Tuning a minibinder against a CBS domain-containing protein from Filimonas

Target sequence: MCTVSKLLSRQGMKSNYIDANATVLEALSAMECENLSYLVVMYQGKYVGIFSERDYARKVILQGRYSQSTLVKEVMSADLPVVSSNDDAEYCMMLMNAYKARYLPVFDDFEFKTVITVNDLVREALQDKALAPIVEETINNGWVGEGFSTRKFIY

Starting minibinder, 71 residues: NYQEIFKAYMKALLKAVKKFLKKKHEIQEKYFEEYGDFDEEYDKEMREAFKEFYKDKREAKEEYQKALEEQ

Modelled complex:
């Protein structure tokens, strides 16, 4: 099984923090400038939640609120399930389905470390799925053939 | 069978997650809504909540491993 630790080793580092008392407008501006779909919400140096484009759509626009007068802490996702670096990717996927979440905070030793996303989990699943069937088909067919016949692959 | 054992394990983990989230919410609401500092008492309460959560997850995994060995 692939662990959160392995998934994290494949992603780059990004600075995507915002203060809980920032306005939604400030959050949206930061997301646009850095081309981010979510921000990690911090208060006094501690993780308190995640603010995403989905939170904006559901809790700001659809609720008739204004970005310049709504604070991130008022609309952020604060009750997301927490995972650890040693947790399995399958467990994380189960949590995302159960809580309808696209982001999970990762904590080790009582400290926030990072966020794992549904995209991280999907990318791992697609990578394995794309490789395994192709390798199996090649082995089971023996040889692609004299004259390099690829009709088995193309059709 | 192995599928039923795995389902029981996942159910135990979800129960642990739900219990932890309720506790975390109560702690954060207490300190966050009062605009108090995330002080030593906040850290103590959060650490205790995490210790209970890690204990619950460890126990769920131990029960899962025991059930697998008994198959």
């Amino acid at each position: 099984m692939c662990t959160v630790s392995k998934l994290l080793s494949r992603q780059g580092m990004k600075s995507n923090y915002i203060d809980a008392n920032a306005t939604v407008l400030e959050a949206l501006s930061a997301m646009e400038c850095e081309n981010l779909s979510y921000l990690v919400v911090m208060y006094q140096g501690k993780y308190v939640g995640i603010f995403s484009e989905r939170d904006y759509a559901r809790k700001v626009i659809l609720q008739g609120r204004y970005s310049q007068s709504t604070l991130v802490k008022e609309v952020m996702s604060a009750d997301l399930p927490v995972v650890s670096s040693n947790d399995d990717a399958e467990y994380c996927m189960m949590l995302m389905n159960a809580y309808k979440a696209r982001y999970l905070p990762v904590f080790d030793d009582f400290e926030f470390k990072t966020v794992i996303t549904v995209n991280d989990l999907v990318r791992e699943a697609l990578q394995d799925k794309a490789l395994a069937p192709i390798v199996e088909e090649t082995i089971n067919n023996g040889w692609v053939g004299e004259g390099f016949s690829t009709r088995k692959f193309i059709y | 069978n192995y599928q039923e054992i795995f389902k029981a394990y996942m159910k135990a983990l979800l129960k642990a997650v739900k219990k932890f989230l309720k506790k975390k919410h109560e702690i954060q609401e207490k300190y966050f809504e009062e605009y108090g500092d995330f002080d030593e008492e906040y850290d103590k309460e959060m650490r205790e909540a995490f210790k209970e959560f890690y204990k619950d997850k460890r126990e769920a995994k131990e029960e899962y491993q025991k059930a697998l060995e008994e198959q």

The site on the target combined a helical patch (Glu90, Tyr91, Met94, Leu95 and Tyr99), a loop running from Ala78 to Val82, and strand residues such as Tyr43, Lys46, Val48 and Phe107. The binder laid its first helix along this surface, reached the target's Gln44 with a connecting loop, and set its second helix against the target's Phe110 and Asp87.

All structures and binding outcomes here came from computer prediction, not from measurement. Each mutant was made from the best design so far, called the working design, and compared with it.

The first mutation, L13F, replaced a leucine in the binder's first helix that lay against the target's Tyr91. The mutant scored below the starting design and was set aside. Phe13 touched both Tyr91 and Leu95 of the target, but binder Val17 lost contact with the target's Pro81. The larger ring may have nudged the helix out of its seat.

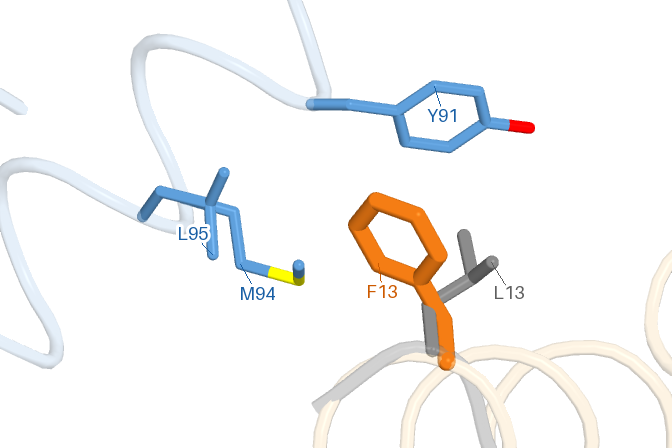
L13F near the target's Tyr91, Met94 and Leu95, with the old side chain in gray, the new one in orange and target residues in blue. Each close-up shows one of several predicted models, with close polar atoms joined by dashes; the text goes by what most predictions agree on, which may be fewer bonds.

One turn along, V17Q changed a valine that rested on the target's Pro81, Leu95 and Tyr99. This mutant was predicted to bind more tightly and became the working design. Gln17 kept those contacts and added hydrogen bonds to the target's Tyr91 and Val82 backbone, while binder Gln28 gained one to the target's Val48 backbone. Glutamine probably suited this spot because its stem could pack while its amide reached polar groups that valine could not satisfy.

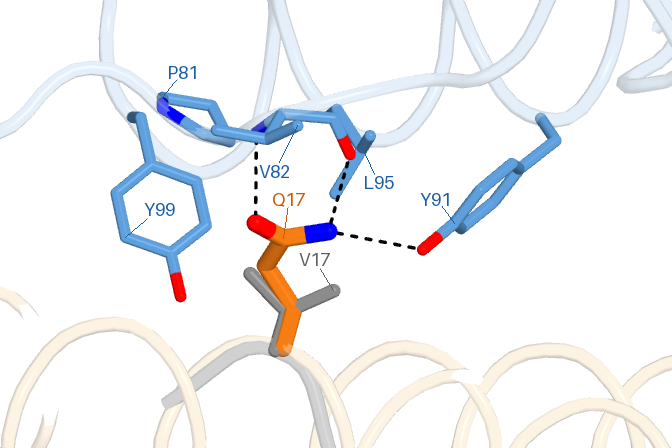
V17Q among the target's Pro81, Val82, Tyr91, Leu95 and Tyr99.

In the binder's loop, F38V exchanged a phenylalanine that touched the target's Tyr43, Lys46 and Val48 and made a backbone hydrogen bond to Gln44. The change was expected to hurt. Val38 preserved that bond and touched Tyr43, Gln44 and Lys46, but fell short of Val48, which binder Gln28 also released. The ring's reach seemed to help seat this end of the binder.

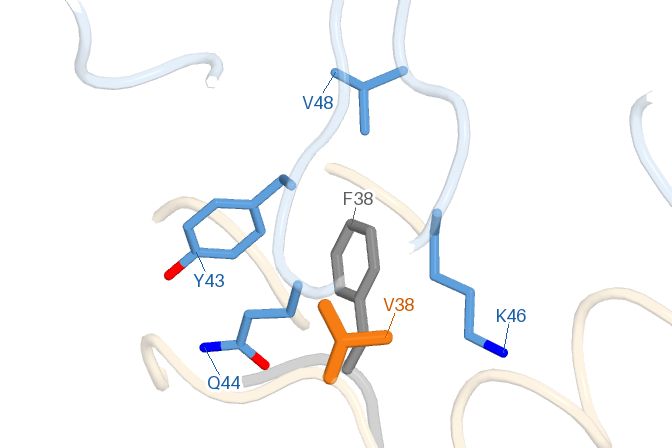
F38V beside the target's Tyr43, Gln44, Lys46 and Val48.

L21W altered a first-helix leucine nestled against the target's Leu80, Pro81 and Tyr99. The result was a far poorer predicted binder. Trp21 touched only the target's Asp79, and binder His25 and Gln28 lost their hydrogen bonds to the target. The indole was probably too large for the space leucine had filled.

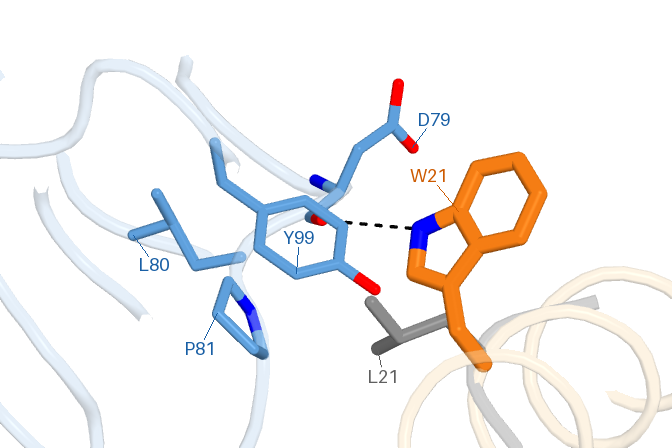
L21W with the target's Asp79, Leu80, Pro81 and Tyr99.

On the second helix, K57E reversed the charge of a lysine that formed a salt bridge with the target's Asp87. The mutant was predicted to bind much more weakly. Glu57 sat close to Asp87, so an attraction had likely become a repulsion.

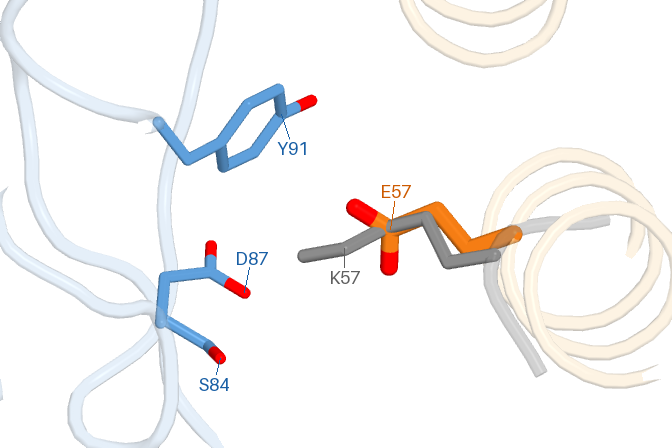
K57E near the target's Ser84, Asp87 and Tyr91.

K51F, in the same helix, replaced a lysine that leaned on the target's Phe110. It scored about level with the working design and was not kept. Phe51 only grazed Phe110, so the two rings apparently found no useful stacking, and the lysine's contact seemed dispensable.

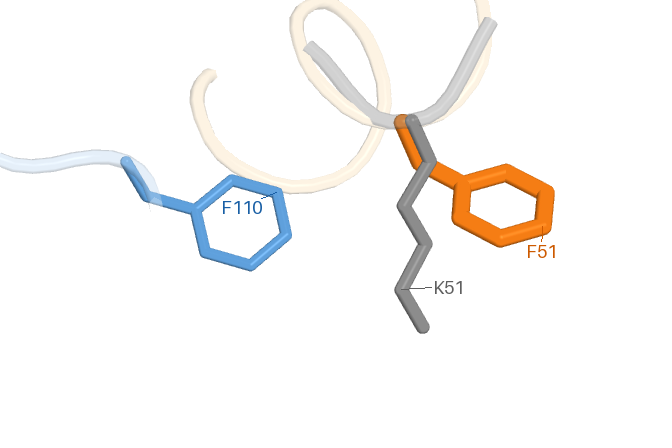
K51F and the target's Phe110.

L13V returned to the binder leucine on the target's Tyr91. Predicted binding was essentially unchanged, and leucine stayed. Val13 touched the target's Tyr91 and Met94, while other contacts shifted and binder His25 let go of the target's Asp79. Taken with L13F, this suggested that the position accepted a smaller aliphatic side chain more readily than an aromatic one.

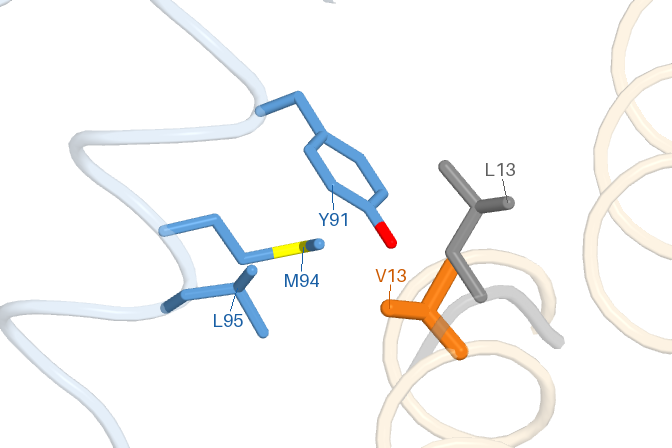
L13V beside the target's Tyr91, Met94 and Leu95.

L21Y put tyrosine in place of the leucine that met the target's Leu80, Pro81 and Tyr99. This was expected to hurt badly. Like tryptophan, Tyr21 abandoned those partners for Asp79, and the hydrogen bonds from binder His25 and Gln28 disappeared. Even a single ring seemed to fit poorly, although the hydroxyl could also have been to blame.

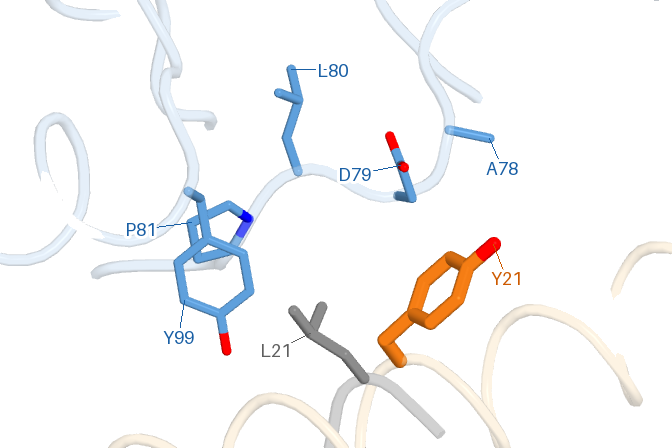
L21Y with the target's Ala78, Asp79, Leu80, Pro81 and Tyr99.

Near the binder's N terminus, Q3E changed a glutamine with no lasting target contact. The mutation was expected neither to help nor to hurt, and was dropped. Glu3 also found no stable partner, which probably explained the indifference. A new hydrogen bond from distant binder Lys57 to the target's Ser84 brought no evident benefit.

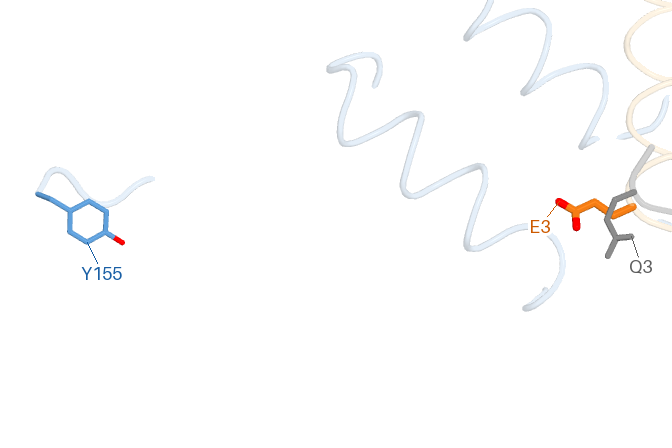
Q3E shown with the target's Tyr155.

K24R exchanged a first-helix lysine that donated a hydrogen bond to the backbone of the target's Ala78. The mutant was expected to be a stronger binder, and V17Q+K24R became the working design. Arg24 retained the bond and also lay against the target's Tyr47. Its broad, flat guanidinium group probably supplied extra packing while preserving the positive charge.

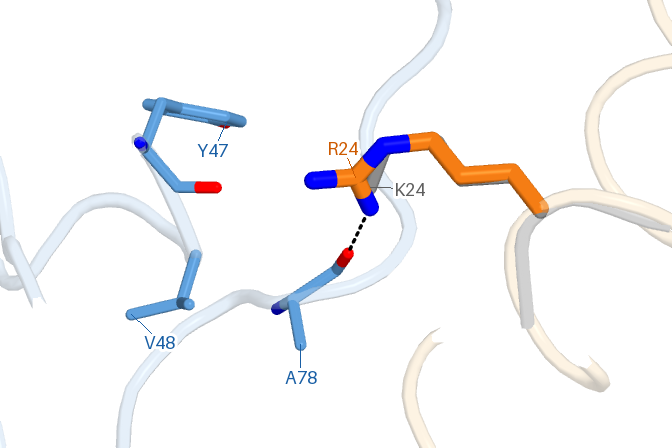
K24R near the target's Tyr47, Val48 and Ala78.

L21F placed phenylalanine at the binder position where leucine still contacted the target's Leu80, Pro81 and Tyr99. It scored far below the working design. Phe21 reached only Asp79, binder Arg24 left the target's Tyr47, and binder His25 and Gln28 again lost their hydrogen bonds. Since phenylalanine has no polar group, the size and rigid shape shared by all three aromatics were the likeliest problem.

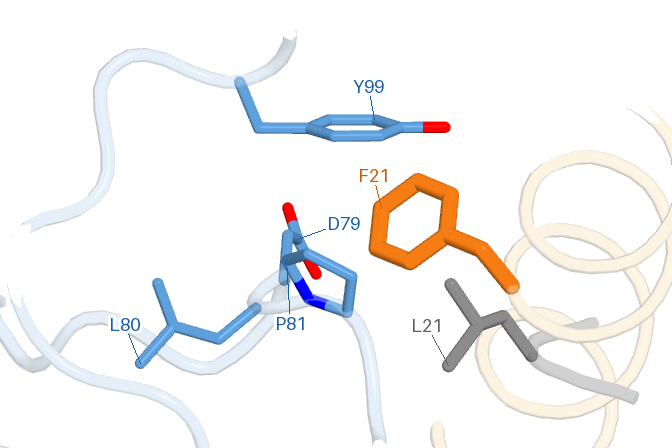
L21F with the target's Asp79, Leu80, Pro81 and Tyr99.

F50P replaced a second-helix phenylalanine that sat among the target's Val82, Phe107 and Phe110. The mutant was expected to be a much weaker binder. Pro50 held only Phe110, and binder Arg24 and Lys51 lost contacts too. Proline both removed a large hydrophobic surface and lacked the backbone NH that a helix uses, so lost packing, a distorted helix or both could have been responsible.

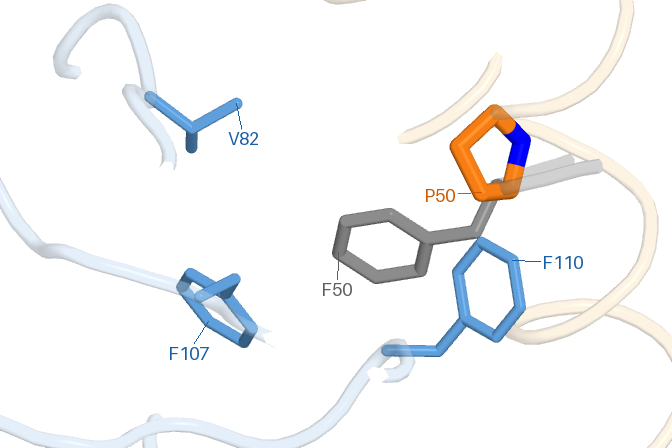
F50P beside the target's Val82, Phe107 and Phe110.

F6Y added a hydroxyl to a first-helix ring that rested on the target's Glu90. The mutant was a comparable predicted binder, and phenylalanine was retained. Tyr6 kept the packing and formed a hydrogen bond to Glu90. At the edge of an interface, such a bond may simply replace bonds to water.

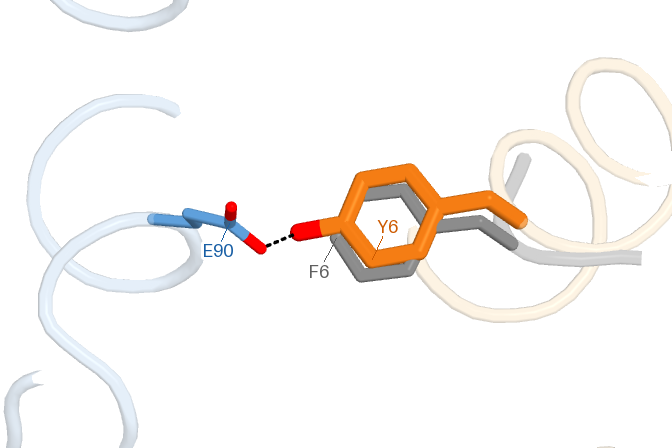
F6Y and the target's Glu90.

Q28L swapped out the first-helix glutamine that touched the target's Val48 and hydrogen-bonded to its backbone. It scored about the same and was not adopted. Leu28 lost the bond and scarcely reached Val48. The loss of this bond in several earlier mutants was therefore probably a symptom of a shifted fit more than a cause of their weaker predicted binding.

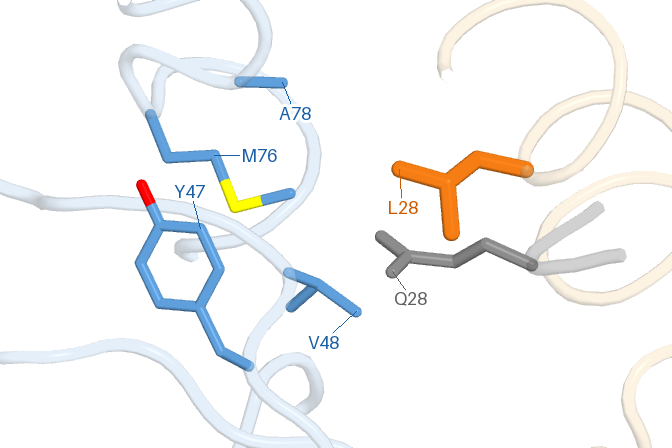
Q28L near the target's Tyr47, Val48, Met76 and Ala78.

R24E changed the binder arginine that lay on the target's Tyr47 and bonded to the Ala78 backbone. Binding was predicted to be far weaker. Glu24 made neither contact and brought its negative charge close to the target's Asp79, while binder Gln28 came away from the target's Val48. A carboxylate cannot donate a hydrogen bond to a backbone carbonyl, and repulsion likely compounded the loss.

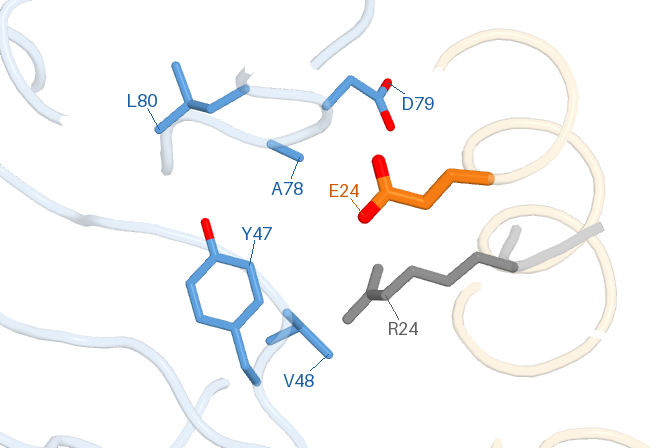
R24E with the target's Tyr47, Val48, Ala78, Asp79 and Leu80.

In the binder's loop, D37Q replaced an aspartate hydrogen-bonded to the target's Gln44. The change was expected to make little difference and was not carried forward. Gln37 bonded to the same residue, suggesting that a neutral polar group served as well as a charged one.

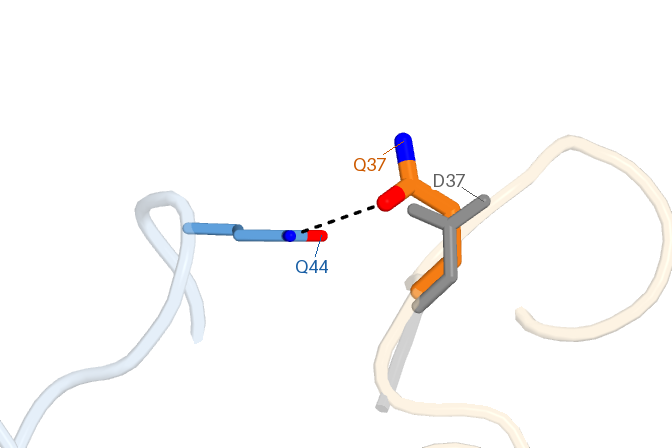
D37Q and the target's Gln44.

The best design overall was V17Q+K24R. It scored far above the starting design, and its interface was predicted with confidence.

Final sequence: NYQEIFKAYMKALLKAQKKFLKKRHEIQEKYFEEYGDFDEEYDKEMREAFKEFYKDKREAKEEYQKALEEQ

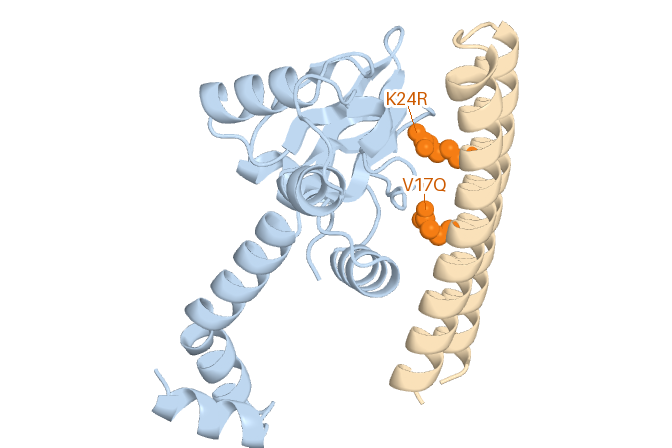
The final complex, with the target in pale blue, the binder in pale orange and the side chains that differ from the start as orange spheres.

For this target, the predictions favored a binder with close packing and well-placed hydrogen-bond donors along the Ala78 to Val82 loop. Binder position 17 did best with glutamine, which packed while bonding to the target's Tyr91 and Val82 backbone. Position 21 favored leucine against the target's Leu80, Pro81 and Tyr99. Positive charges were preferred at 24, with arginine ahead of lysine beside the target's Tyr47 and Ala78, and at 57, opposite the target's Asp87. Phenylalanine was the better choice tried at 38, on the target's strands, and at 50, among its Val82, Phe107 and Phe110.

Binder positions 3, 6, 28, 37 and 51 tolerated the substitutions tried, and 13 accepted leucine or valine. The predictions argued against phenylalanine at 13, shrinking 38 to valine and, most strongly, aromatic rings at 21, proline at 50, and acidic side chains at 24 or 57, where they faced the target's aspartates.